# Shaping a minibinder against a Bacillales acetyltransferase

The target is an acetyltransferase from Bacillales, possibly a single domain of it: MMKKKFLYELYLSIFNHLFNHLPSYTFRHFLYKRVGKMKIGNKTNIQMGMKIYKPWGIEVGRNTVINNNVVLDGRGKLLIGDNVNISPYVKIYTAEHDVNGSLFDYVEAMVRIEDYAWVSTGSIVLPGVTIGKGAVVASGAVVSKDVDPFTIVGGVPAKKIGTRSTNLNYSLNYRKYFH

The starting design is a 94-residue minibinder: EDEDEEEPLGFIEKIYKAFLEIFPDGNDDDDGLDEFADAIFEAFKELAKKAGDPEDLEELEEYRESYSPEEFREILKQFIKIIQAEEKRYGLPQ

The two are predicted to dock like this:
């Protein structure tokens, strides 16, 4: 019998060093859905270069775009809604070690990214955060606290810098070949 | 032990067992690579049939037909390198 740790590490290594760089958009979708057991809604697009942890802990809604070189972490459960844009190089973590834990305790905390949220290039979302409906995370921000619906946040740590229109009627549903 | 991971780990265990059977000495000649490709795609087809989505089988066939045998062998060599690297990290026989 194979040790579960070896099989899990092999599984992740194959996803993060081979599957994520295959240029076929539809085949990558099959791999994430059927081999990864990731729940992926219709017309959602996952571009090349994604790094993933525990894909069966990840759910992504419909018409959502996961751009290139994103990190998605399902260890603490990750729920991404409909019509969400996750821009390139965004990192979303749902697990961490408690720096105040006497035993360097491992903790998991769900991240929820609600419908129409826009998480901009290079930002980092930390465990336990909810990014509200229609919220915008500006490029390079580090989000350590919940973001209210239709709120624009930026900076390190991210703070409110504005608001967004509540009239959001668009659909994000496209594919990029070889990306 | 987490039952949510049973099917993903079962898939990779099946592939690793096929690797051990086809490449007992680590040689990756073309016949072995083609046999490994067949084993992997049969495992993919099993997942597709279990899911019951007819587009999955069509996508698998289209993907398989989109590359030459030589191109697939190169992908499979990368697959084998990943397996061997993980074996080495865990102190398993090469």
């Amino acid at each position: 019998m194979m040790k579960k740790k070896f099989l899990y590490e092999l599984y992740l290594s194959i996803f993060n060093h081979l599957f994520n760089h295959l240029p076929s958009y539809t085949f990558r979708h099959f791999l994430y859905k059927r081999v990864g057991k990731m729940k992926i809604g219709n017309k959602t697009n996952i571009q090349m270069g994604m790094k993933i942890y525990k894909p069966w802990g990840i759910e992504v809604g419909r018409n959502t775009v996961i751009n290139n070189n994103v990190v998605l972490d399902g260890r603490g459960k990750l729920l991404i809604g409909d019509n969400v844009n996750i821009s390139p190089y965004v990192k979303i973590y749902t697990a961490e070690h408690d720096v105040n834990g006497s035993l360097f305790d491992y903790v998991e905390a769900m991240v929820r990214i609600e419908d129409y949220a826009w998480v901009s290039t290079g930002s980092i979302v930390l465990p336990g955060v909810t990014i509200g409906k229609g919220a915008v995370v500006a490029s390079g921000a580090v989000v350590s606290k919940d973001v209210d619906p239709f709120t624009i946040v930026g900076g390190v740590p991210a703070k409110k810098i504005g608001t967004r229109s509540t009239n959001l009627n668009y659909s994000l549903n496209y594919r990029k070949y070889f990306h | 032990e987490d039952e949510d991971e049973e099917e993903p780990l079962g898939f990779i265990e099946k592939i690793y067992k096929a690797f051990l059977e086809i490449f007992p000495d680590g040689n990756d000649d073309d016949d072995g690579l083609d046999e490994f490709a067949d084993a992997i795609f049969e495992a993919f087809k099993e997942l597709a049939k279990k899911a019951g989505d007819p587009e999955d089988l069509e996508e698998l066939e289209e993907y398989r037909e989109s590359y030459s045998p030589e191109e697939f062998r190169e992908i499979l060599k990368q697959f084998i390198k990943i397996i061997q690297a993980e074996e080495k990290r865990y102190g398993l026989p090469q």

The site is mostly helical. Target F6, L7, L10, Y11, I14 and L18 form a hydrophobic stretch that meets binder helices 1 and 4. Target F27, F30, L31 and V35 form a patch facing helices 2 and 3, with target R34, K37 and W56 nearby.

All structures and binding effects here are computed, not measured. Each round mutates the working design, the best binder so far, and its mutations carry forward only if predicted binding improves. Residues are the binder's unless marked as the target's.

## Helix 3 and its neighbors

Problem: What follows from E to A at position 1 and E to D at position 59? E1 has no lasting target contact, and E59 only grazes target T26 and F30.

Solution: Predicted affinity is about unchanged. A1 stays free, while D59 rests against target T26. Both positions seem peripheral.

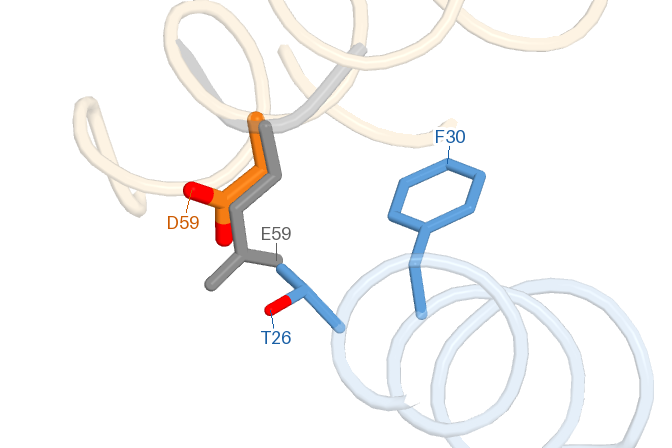
E to D at position 59 near target T26 and F30, with the old side chain gray, the new one orange and target residues blue. In every panel, a dashed line is a polar contact in that particular model; only those that persist from model to model count as bonds in the text.

Problem: E13 touches target L7, L60 lies against target F27 and F30, and Y63 meets target S24 and F27. How do E to Y at position 13, L to F at position 60 and Y to D at position 63 fare?

Solution: The modelled interaction gets much weaker. Y13 and F60 keep the same partners, while D63 touches target T26 and F27 and hydrogen-bonds to target S24 and the F27 backbone. Crowding at 60, or a charge replacing the ring at 63, may disturb this aromatic patch.

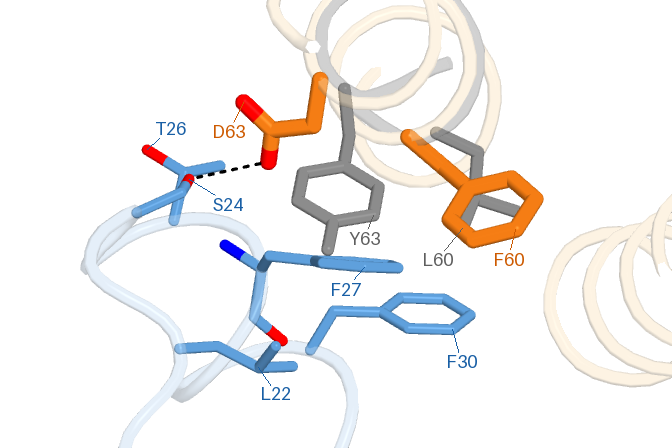
Y to D at position 63 and L to F at position 60, with target S24, T26, F27 and F30.

Problem: D53 forms a salt bridge with target R34, and Q78 brushes target L18. What happens with D to N at position 53 and Q to I at position 78?

Solution: Predicted binding holds roughly steady. N53 loses the bridge, while I78 settles against target L18. The effects may cancel, or both may be small.

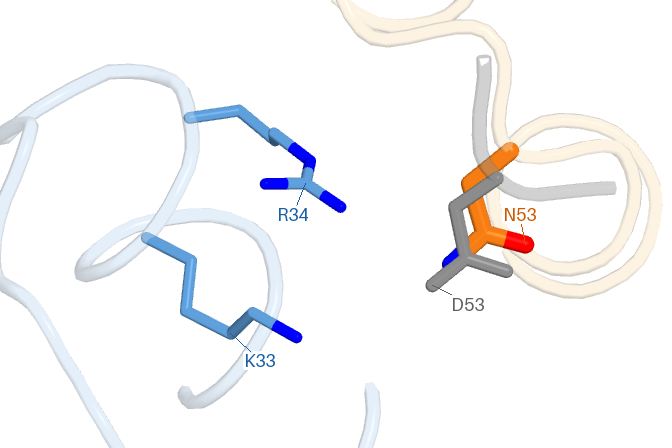
D to N at position 53, beside target K33 and R34.

## Helix 4 and the hydrophobic stretch

Problem: F79 contacts target I14, L18 and F19, and L92 contacts target F6. What is the effect of F to Y at position 79 with L to M at position 92?

Solution: The pair is predicted to weaken binding. M92 still reaches target F6, but Y79 loses target F19. Its hydroxyl may be poorly suited to these oily surroundings, though neither mutation is tested alone.

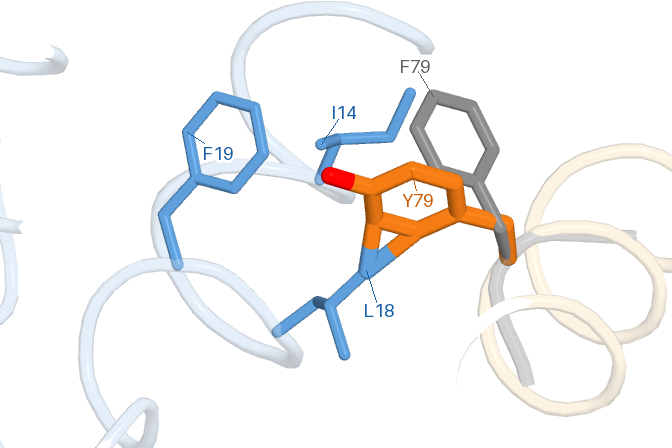
F to Y at position 79, among target I14, L18 and F19.

Problem: F11 touches target V35, L60 touches target F27 and F30, and Y90 spans target K5, F6 and E9. What comes of F to Y at position 11, L to F at position 60 and Y to V at position 90?

Solution: Predicted affinity decreases sharply. Y11 has no stable contact, F60 keeps only target F27, and V90 keeps only target F6. I83 also leaves target L10. Thinner packing across several regions probably accounts for the loss.

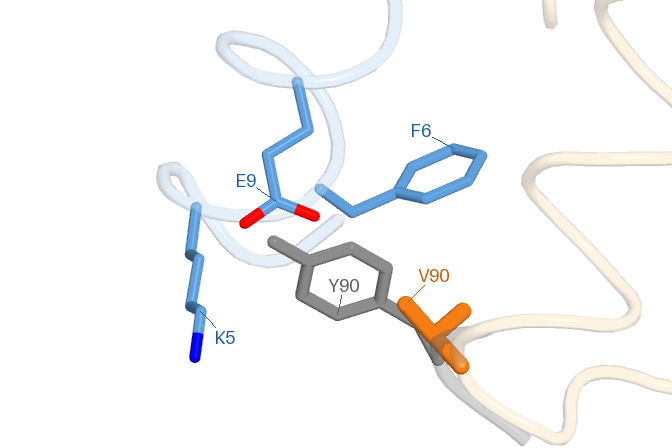
Y to V at position 90, with target K5, F6 and E9.

Problem: How does the design respond to D to S at position 56, I to M at position 82 and Y to N at position 90? D56 touches target F30 and pairs with the charge of target R34. I82 sits on target S13, I14 and H17, and Y90 on target K5, F6 and E9.

Solution: The modelled interface deteriorates greatly. S56 retains only target F30, M82 contacts target H17 and L18, and N90 touches target F6 and hydrogen-bonds to target E9. The lost salt bridge, missing ring and altered fit at 82 could all contribute.

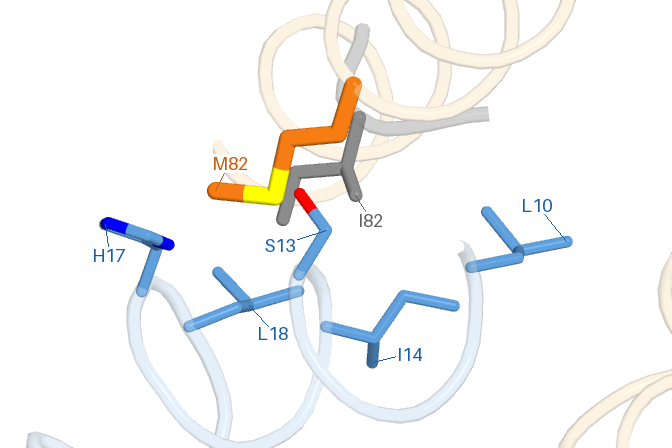
I to M at position 82, near target S13, I14, H17 and L18.

## Around the target's aromatic side chains

Problem: P8 lies against target Y11, K37 and W56, A51 against target R34, and F79 against target I14, L18 and F19. What do P to M at position 8, A to Y at position 51 and F to L at position 79 do?

Solution: Together they are predicted to strengthen binding, and all enter the working design. M8 contacts target Y11 and W56, Y51 keeps target R34 and adds a hydrogen bond to target K37, and L79 holds target I14 and L18. Nearby, D4 reaches target K37 and E6 forms a salt bridge with target K4. Removing proline may help helix 1 settle, but the credit cannot be divided.

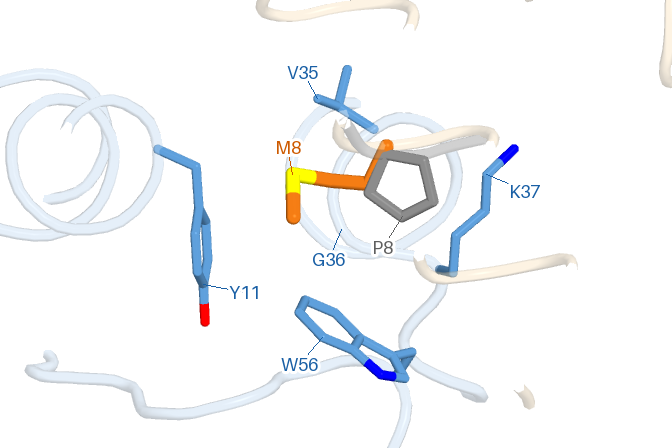
P to M at position 8, with target Y11, K37 and W56.

Problem: A48 touches target F30, Y63 touches target S24 and F27, and L92 touches target F6. What results from A to D at position 48, Y to F at position 63 and L to K at position 92?

Solution: The modelled interaction gets weaker. D48 forms a salt bridge with target R34, but Y51 loses target R34 and K37. F63 keeps only target F27, and K92 has no steady partner. The new charge pair apparently cannot repay the lost contacts.

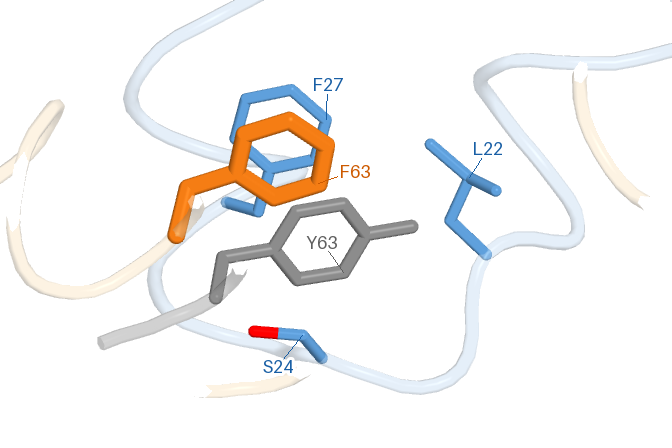
Y to F at position 63, beside target L22, S24 and F27.

Problem: E59 skims target T26, while I82 rests on target S13 and H17. How do E to R at position 59 and I to D at position 82 change things?

Solution: They are predicted to impair binding severely. The binder shifts on the target, and D4 and E5 leave target W56. R59 only grazes target L22, P23 and S24, while D82 hydrogen-bonds to target S13 and H17. Stripping water from a carboxylate at 82 plausibly costs more than those bonds return.

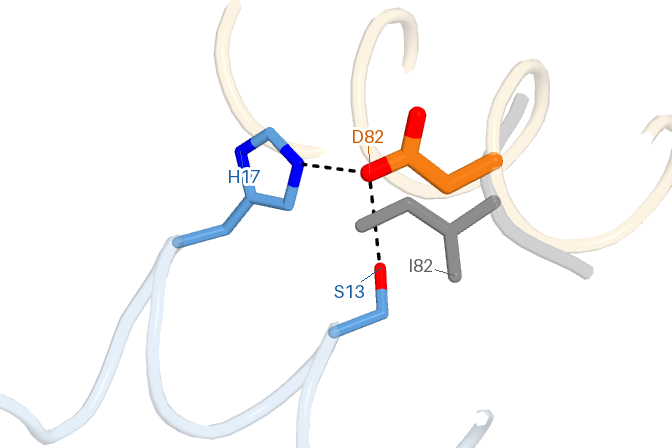
I to D at position 82 near target S13 and H17, with the old binder laid onto the new pose.

## Helix 1 and its partners

Problem: M8 meets target Y11 and W56, Y16 meets target F6 and L10, and L47 meets target R34 and V35. What follows from M to F at position 8, Y to V at position 16 and L to I at position 47?

Solution: Predicted affinity decreases steeply. F8 adds target F15, V35 and G36, V16 touches target M2 and F6, and I47 keeps the same partners. Farther away, I82 loses target H17 and E86 loses its packing against target S13. A rigid ring at 8 or different branching at 47 may unseat the binder.

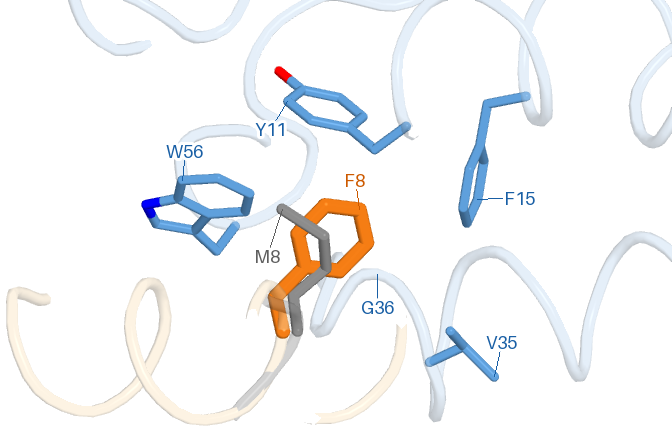
M to F at position 8, among target Y11, F15, V35, G36 and W56.

Problem: What about M to A at position 8, E to L at position 13 and Y to A at position 51? M8 touches target Y11 and W56. E13 touches target L7 and forms a salt bridge with target K3, while Y51 touches target R34 and hydrogen-bonds to target K37.

Solution: The modelled interaction is about as strong as before. A8 keeps the same partners, L13 meets target M2 and L7, and A51 retains target R34. The lost polar links appear dispensable, unless the leucine compensates.

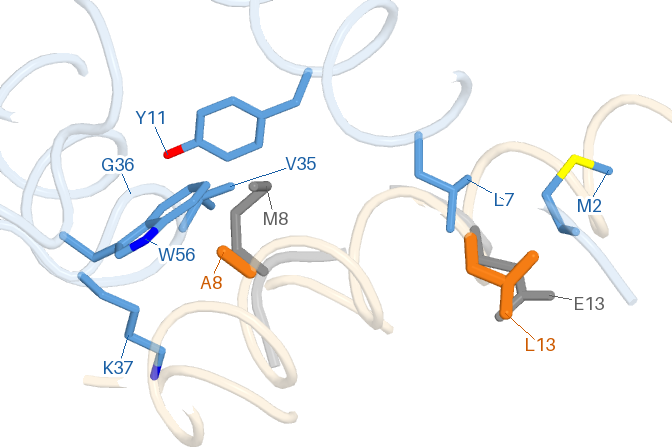
M to A at position 8 and E to L at position 13, with target M2, L7, Y11 and W56.

## The edges near target F6 and W56

Problem: E13 contacts target K3 and L7, and Y90 now contacts target K5 and F6. How do E to D at position 13 and Y to W at position 90 fare?

Solution: Predicted affinity hardly moves. D13 preserves the salt bridge to target K3, and W90 extends to target M2 and E9. Extra ring area seems to add little here.

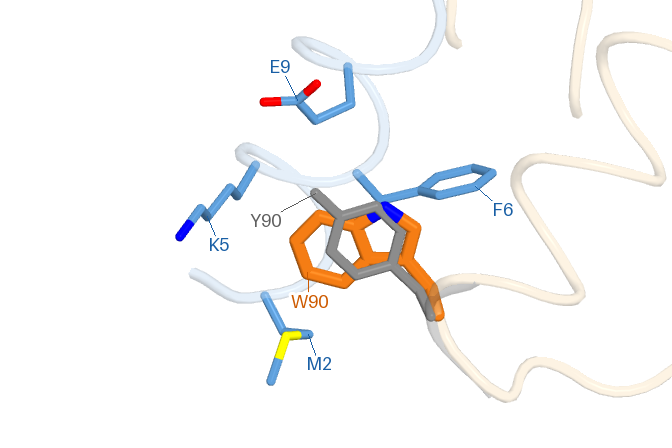
Y to W at position 90, with target M2, K5, F6 and E9.

Problem: Y16 lies on target F6 and L10, and Y90 on target K5 and F6. What happens with Y to V at position 16 and Y to H at position 90?

Solution: There is little change in predicted binding. V16 touches target M2 and F6, while H90 keeps tyrosine's partners and hydrogen-bonds to target E9. Valine's tolerance here suggests that F8 or I47 drives the loss in the earlier round containing V16.

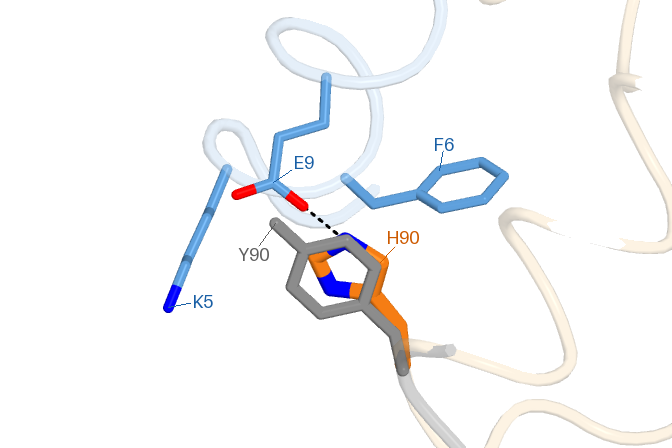
Y to H at position 90, beside target K5, F6 and E9.

Problem: M8 contacts target Y11 and W56, and E87 contacts target F6. What is the effect of M to V at position 8 with E to M at position 87?

Solution: The modelled interface improves, and both mutations join the working design. V8 nestles against target G36, K37 and W56, and D4 gains a salt bridge to target K37. M87 stays on target F6, whose ring probably prefers a nonpolar neighbor to a carboxylate. Either mutation could supply the gain.

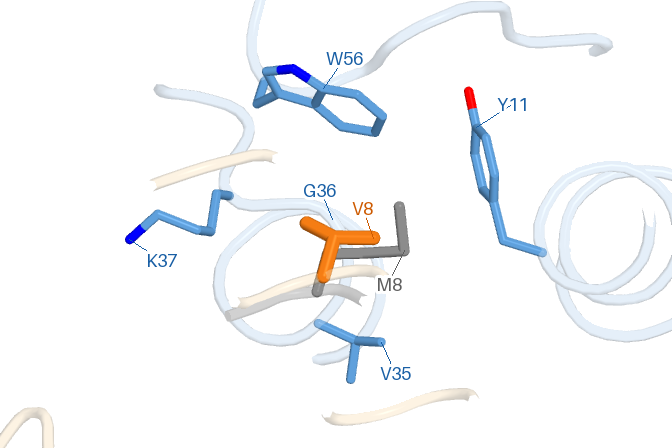
M to V at position 8, near target Y11, G36, K37 and W56.

Problem: L47 touches target R34 and V35, R89 has no stable partner, and Y90 now spans target M2, K5, F6 and E9. What comes of L to Y at position 47, R to H at position 89 and Y to F at position 90?

Solution: This set is predicted to weaken binding. Y47 loses its hold on the target, H89 remains free, and F90 keeps all but target M2. Lost packing at 47 is a likely cause, though it is not isolated.

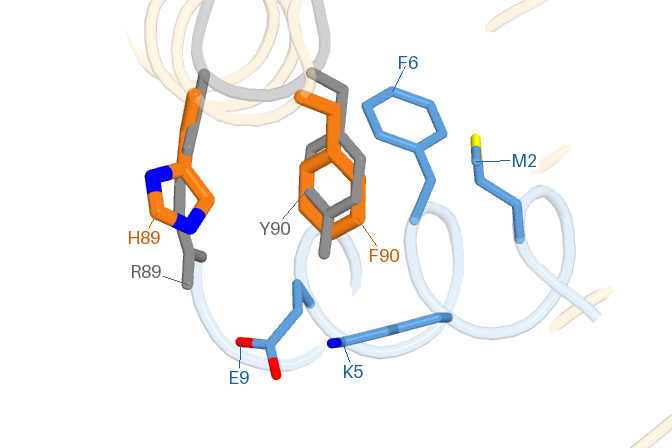
Y to F at position 90 and R to H at position 89, with target M2, K5, F6 and E9.

## The whole interface

The best design by predicted binding is: EDEDEEEVLGFIEKIYKAFLEIFPDGNDDDDGLDEFADAIFEAFKELAKKYGDPEDLEELEEYRESYSPEEFREILKQLIKIIQAEMKRYGLPQ

It carries P to V at position 8, A to Y at position 51, F to L at position 79 and E to M at position 87.

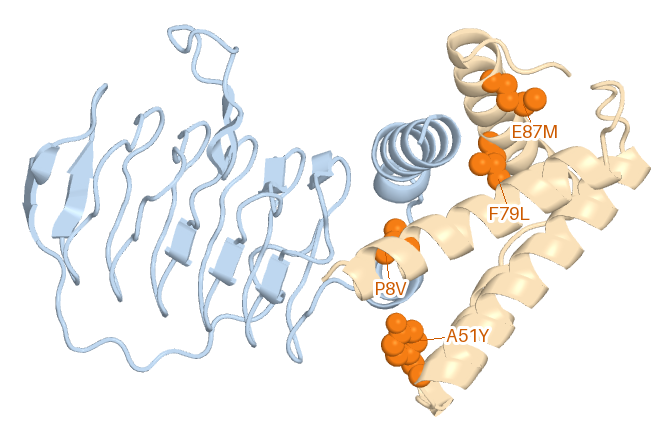
The final complex, with the target pale blue, the binder pale orange and side chains that differ from the start as orange spheres.

The predictions favor closely fitted hydrophobic surfaces with polar edges, although grouped mutations make each position's preference an inference. F11, F44, L47, A48, L60 and Y63 cover the patch around target F27, F30 and V35. L9, I12, L79, I82 and I83 follow the target helix from L7 to L18, while Y16, M87, Y90 and L92 surround target F6. Acidic D4, E7, E13, D53 and D56 complement target K3, R34 and K37.

The favored side chains are a nonaromatic hydrophobe at 8, leucine at 47, 60, 79 and 92, tyrosine at 63, isoleucine at 82 and methionine at 87. Position 90 appears to want a ring, with tyrosine, tryptophan and histidine all tolerated. The predictions argue against aromatic bulk at 8, 47 or 60, small residues at 90, and charge at 48, 63, 82 or 92, even where that charge brings a new hydrogen bond or salt bridge.